# Substitutions in a minibinder against a MerR-type protein

A glutamine stands out among the leucines, isoleucines and valines of this largely helical binding site. It belongs to the target, an HTH MerR-type domain-containing protein from Hyphomicrobiales.

Target sequence, possibly a single domain: MFDTKEFSRLAGISSAAVQTWTKAGWICPRQTRSGQRFSTIDLARVRLILDLRGSMGVNDEGISIILHLIDQIYALRSALHVVSTMAIRNGSDGRNITVAAFKPEWVERHRRKAAYGR

Starting binder, 63 residues in two helices joined by a loop: MSEKEKALELIEQLQKLTDGLEKFVYRMAKGGSKSGEEFKEEIKEFKKEQKKVEKELEELLNQ

All structures here are computed, and so is every verdict on whether binding rises, falls or holds. Each round substitutes binder residues in the working design, the best so far, and is compared with it.

## Round 1: isoleucine 11 to serine, leucine 14 to tyrosine

On the binder's first helix, Ile11 packs against the target's Leu80, Val83 and Ser84, and Leu14 against Ala79 and Leu80. Predicted binding is reduced, with no reliable pose. Serine probably covers too little of this hydrophobic patch, and tyrosine may crowd it.

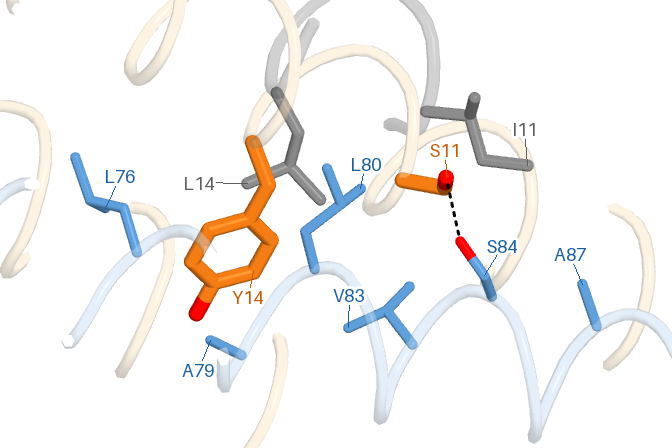
Leucine 14 to tyrosine and isoleucine 11 to serine near the target's Leu80 and Val83, with old side chains gray, new ones orange and target residues blue. These views use one predicted model apiece and draw its polar contacts as dashes; some don't hold up in repeat predictions, and the text doesn't count them.

## Round 2: leucine 14 to asparagine, leucine 61 to glutamate

Leu14 covers the target's Ala79 and Leu80, while Leu61, near the end of the second helix, meets its Met86. The pair is expected to reduce affinity and leaves the pose uncertain. Polar groups presumably make poor replacements on these greasy surfaces.

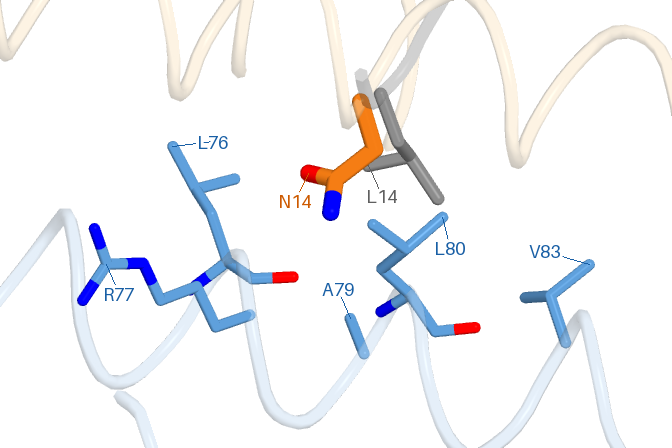
Leucine 14 to asparagine, laid onto the earlier pose, beside the target's Ala79 and Leu80.

## Round 3: lysine 4 to glutamate, glutamine 50 to arginine

Lys4 only grazes the target's Ala87, as Gln50, on the second helix, does its Gln72. Predicted binding falls, and no dependable pose emerges. Such faint contacts don't explain the loss.

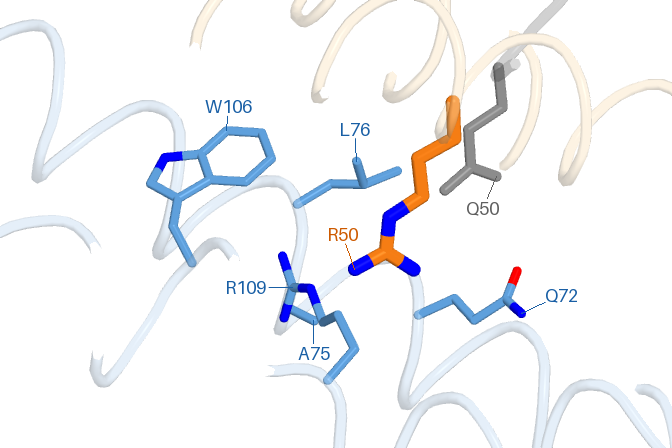
Glutamine 50 to arginine near the target's Gln72, Leu76 and Arg109.

## Round 4: leucine 17 to phenylalanine, glycine 32 to alanine

Leu17 rests on the target's Leu76, and Gly32, in the binder's loop, brushes Met56, Gly57 and Val58. Predicted binding is reduced and the placement is doubtful. The ring may be too large, or the loop may need glycine's flexibility.

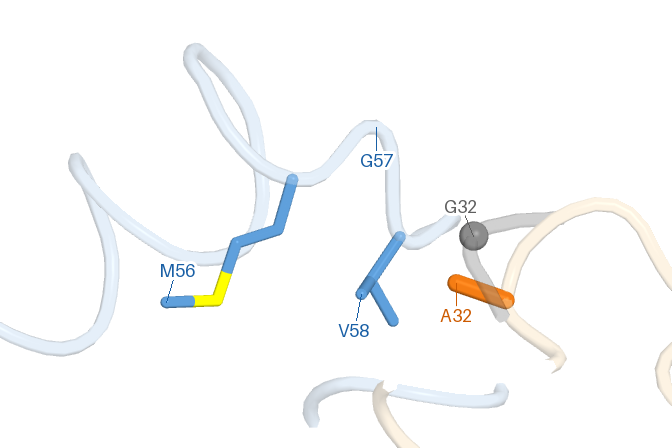
Glycine 32 to alanine, laid onto the earlier pose, by the target's Met56, Gly57 and Val58.

## Round 5: methionine 28 to tyrosine, glutamate 54 to methionine

Met28 lies against the target's Gly62, Ile65 and Ile66, whereas Glu54 has no stable partner. Expected affinity drops, without a trustworthy pose. A rigid ring may fit where methionine bends less easily, though either substitution could be responsible.

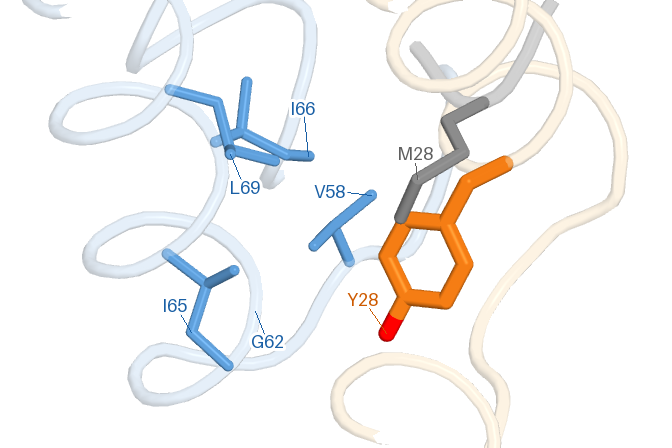
Methionine 28 to tyrosine near the target's Gly62, Ile65 and Ile66.

## Round 6: leucine 8 to glutamate, glycine 36 to alanine

Leu8 skims the target's Ala87, and Gly36, early in the second helix, makes no lasting contact. Predicted binding is improved, and this becomes the working design. Ala36 now packs against the target's Glu61, while Glu8 has no steady partner. Alanine may also firm up the helix, and glutamate should suit an exposed position, but their contributions can't be separated.

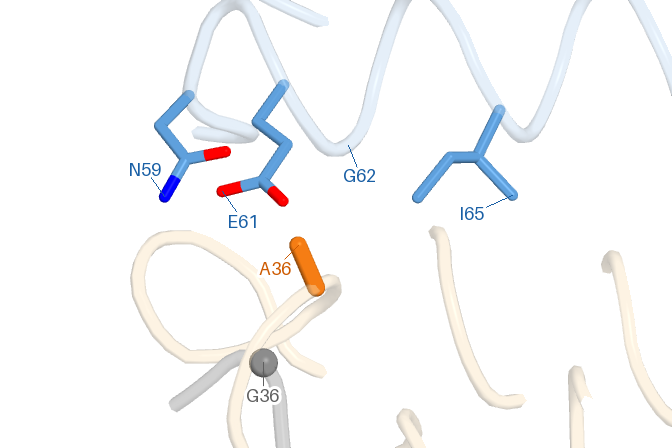
Glycine 36 to alanine beside the target's Asn59 and Glu61.

## Round 7: glutamate 3 to lysine, leucine 21 to glutamine

In the updated model, Glu3 forms a salt bridge with the target's Arg95, and Leu21 packs on its Leu69 and Ile73. These substitutions are expected to reduce affinity, and the pose is unresolved. Lysine could repel Arg95, and glutamine gives up some hydrophobic surface; this round cannot say which matters.

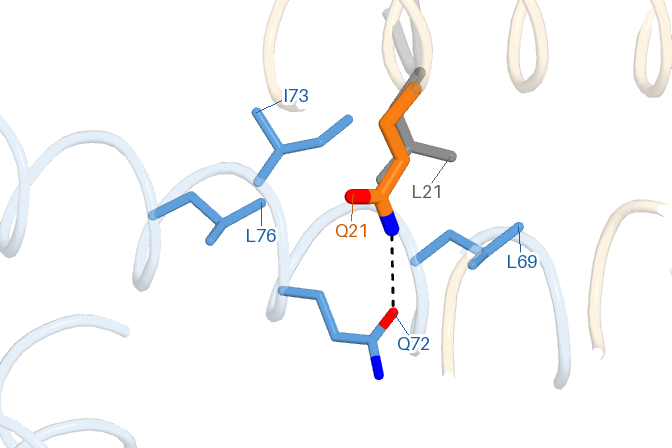
Leucine 21 to glutamine among the target's Leu69, Gln72 and Ile73.

## Round 8: leucine 14 to phenylalanine, phenylalanine 24 to leucine

Leu14 contacts the target's Leu80, and Phe24 its Leu69. Predicted binding is reduced. Leu24 still reaches Leu69, but Phe14 packs on Leu76 instead of Leu80. The binder's Gln50 also gains Leu76, while its Leu60 loses Met86, suggesting that the helices settle differently and fit less well.

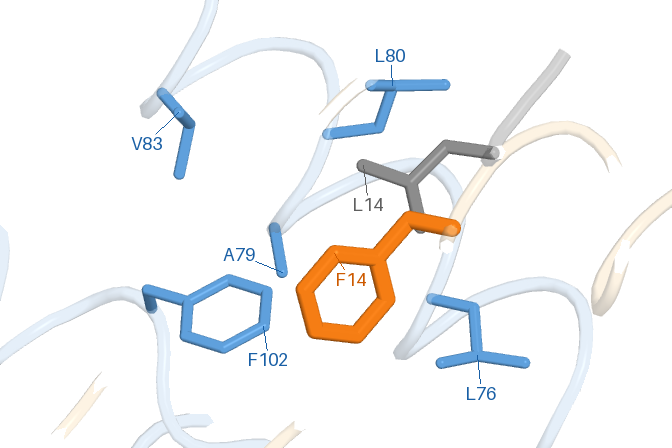
Leucine 14 to phenylalanine near the target's Leu76 and Leu80.

## Round 9: leucine 57 to valine, leucine 61 to glutamine

These second-helix leucines touch the target's Phe102 and Met86, respectively. Predicted binding weakens, with no convincing pose. A shorter side chain and a polar one probably thin the hydrophobic cover here.

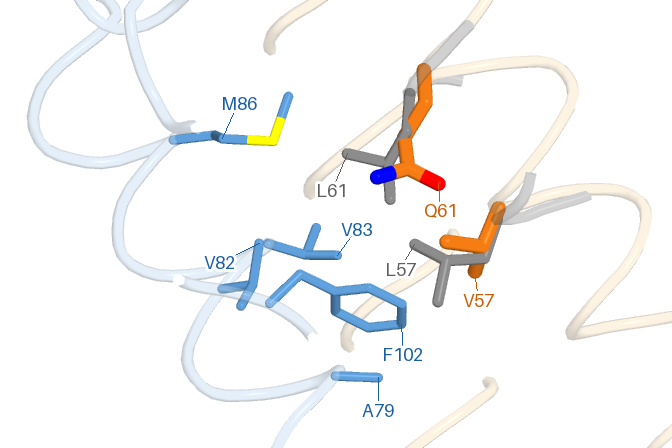
Leucine 57 to valine and leucine 61 to glutamine, laid onto the earlier pose, near the target's Met86 and Phe102.

## Round 10: valine 25 to alanine, isoleucine 43 to valine

Val25 sits on the target's Leu69, and Ile43 reaches from the second helix to its Ile65. Trimming both is expected to reduce affinity, and the binder has no secure placement. The missing carbons may leave gaps.

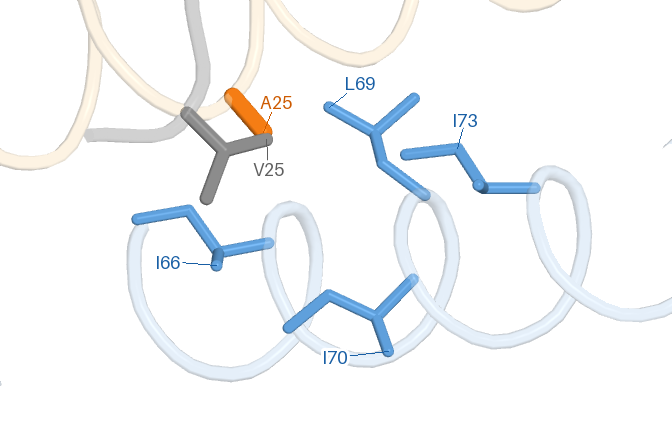
Valine 25 to alanine near the target's Leu69 and Ile70.

## Round 11: leucine 14 to tryptophan, leucine 61 to tyrosine

The target partners are Leu80 for Leu14 and Met86 for Leu61. Predicted binding is sharply reduced, with no reliable pose. Large rings plausibly overfill spaces that accommodate leucine.

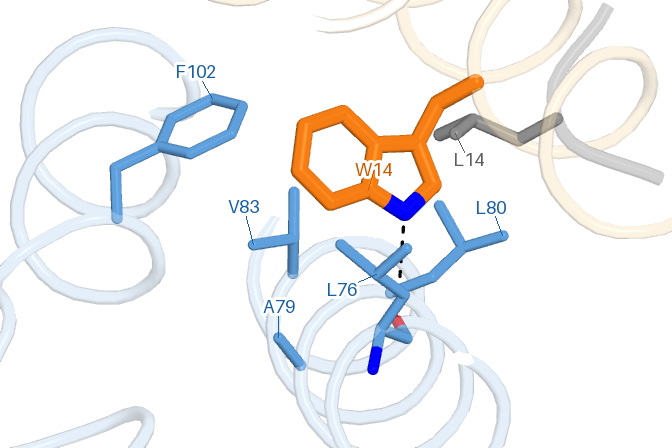
Leucine 14 to tryptophan near the target's Leu76, Leu80 and Phe102.

## Round 12: glutamate 3 to glutamine, glutamate 54 to serine

Glu3 pairs with the target's Arg95, and Glu54 just reaches its Gln72. Predicted binding is essentially unchanged, so the working design stays. Neither new residue holds a steady contact, which suggests the salt bridge is dispensable.

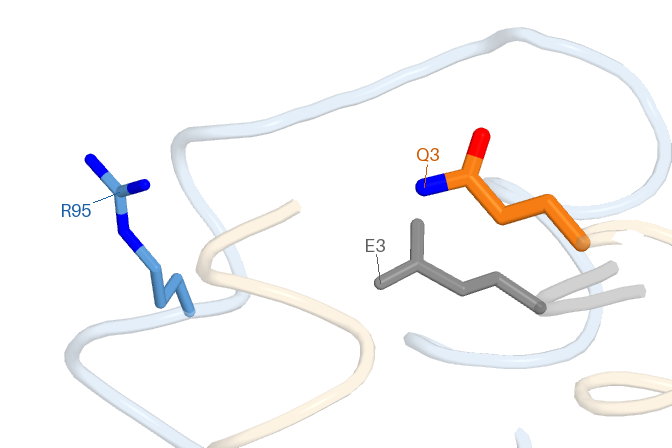
Glutamate 3 to glutamine by the target's Arg95.

## Round 13: isoleucine 11 to valine, threonine 18 to serine

Ile11 packs on the target's Leu80, Val83 and Ser84, while Thr18 lightly touches Ile73, Leu76 and Arg77. Expected affinity is lower and the pose uncertain. Together with round 1, this hints that position 11 needs isoleucine's bulk, although neither round isolates it.

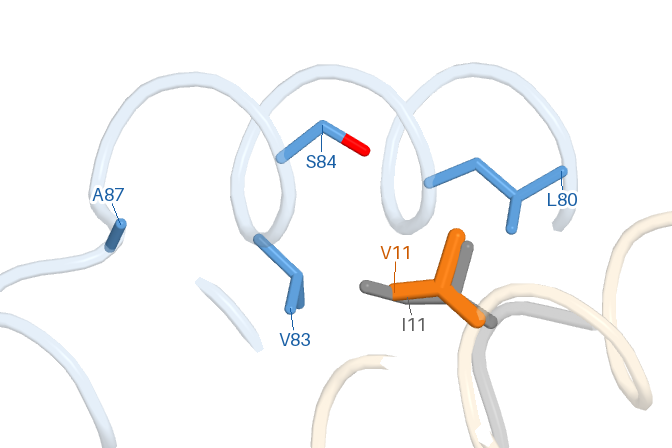
Isoleucine 11 to valine against the target's Leu80, Val83 and Ser84.

## Round 14: glutamate 3 to glutamine, phenylalanine 24 to glutamine

Glu3 bridges to the target's Arg95, and Phe24 leans on its Leu69. Predicted binding falls steeply, leaving no dependable pose. Since Gln3 is tolerated in round 12, the likelier cause is replacing Phe24's hydrophobic ring with an amide.

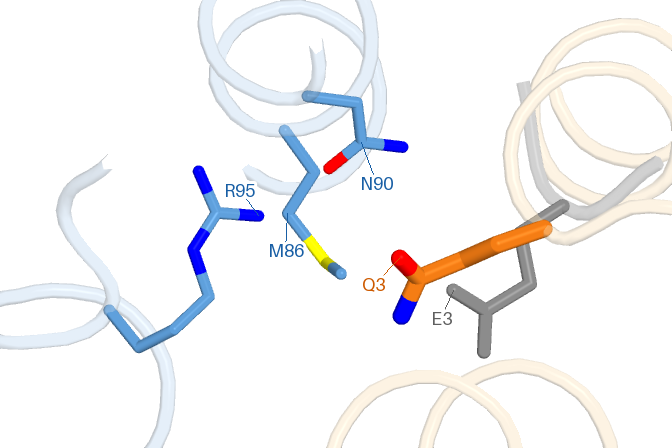
Glutamate 3 to glutamine near the target's Asn90 and Arg95.

## Round 15: leucine 14 to valine, leucine 21 to arginine

Leu14 meets the target's Leu80, and Leu21 its Leu69 and Ile73. The pair is expected to reduce affinity greatly, and no pose is credible. Valine may fall short of its partner, while arginine would bring a bulky charge into a mostly nonpolar site.

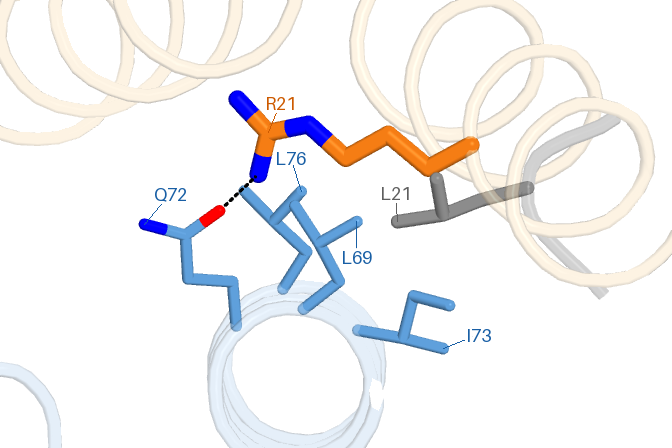
Leucine 21 to arginine among the target's Leu69, Gln72 and Ile73.

## Round 16: leucine 21 to glutamine, glutamine 50 to tyrosine

Leu21 packs on the target's Leu69 and Ile73, while Gln50 both touches and hydrogen-bonds to its Gln72. Predicted binding is greatly improved, and both substitutions are kept.

Gln21 preserves the leucine's packing and adds hydrogen bonds to Gln72 and the backbone of Leu69. Tyr50 lies against Gln72 and Leu76. Farther along, the binder's Leu57 gains the target's Ala79, and Leu60 gains Val83. The ring probably extends the packing while Gln21 takes over as Gln72's polar partner. Gln21 also appears in round 7, where predicted binding falls, so it may depend on Tyr50, or Lys3 may have masked its benefit.

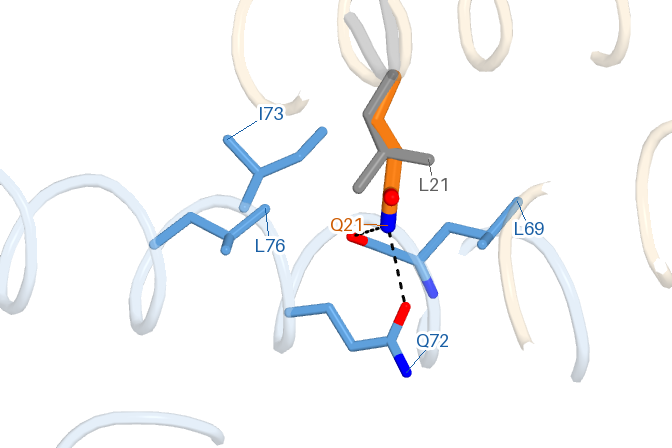
Leucine 21 to glutamine beside the target's Leu69, Gln72 and Ile73.

## The final design

The best design comes from round 16 and carries Glu8, Gln21, Ala36 and Tyr50. Its modelled interface is confident, and its predicted binding is far better than the starting binder's.

Final sequence: MSEKEKAEELIEQLQKLTDGQEKFVYRMAKGGSKSAEEFKEEIKEFKKEYKKVEKELEELLNQ

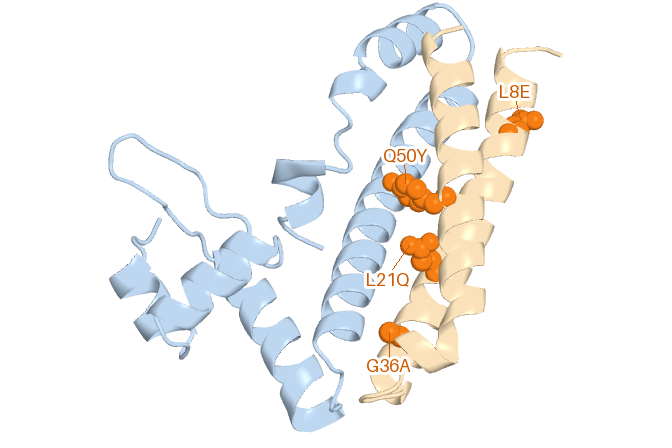
The final complex, with the target pale blue, the binder pale orange and side chains that differ from the start as orange spheres.

## What this target wants

The predictions favor closely fitted hydrophobic side chains along the target's helical surface from Ile65 to Met86. The binder supplies Ile11 and Leu14 around Leu80, Leu17 at Leu76, Phe24 and Val25 at Leu69, and Met28 and Ile43 at Ile65, with Leu10, Leu57 and Leu60 covering the region from Ala79 to Met86.

Around the target's Gln72, they favor a neutral hydrogen-bonding amide at binder position 21 paired with an aromatic ring at 50. Alanine at 36 with glutamate at 8 is also favored. The final model retains a salt bridge from the binder's Glu22 to Arg77 and backbone hydrogen bonds from its Ser33 to Gly57 and Asn59, though neither residue is varied.

Because substitutions come in pairs, individual warnings are tentative. The predictions argue against shrinking binder positions 11, 25 or 43, placing rings at 14, 17 or 28, making 24 polar, or putting arginine at 21 or 50. Every variant that replaces Leu14 or Leu61 has lower predicted binding.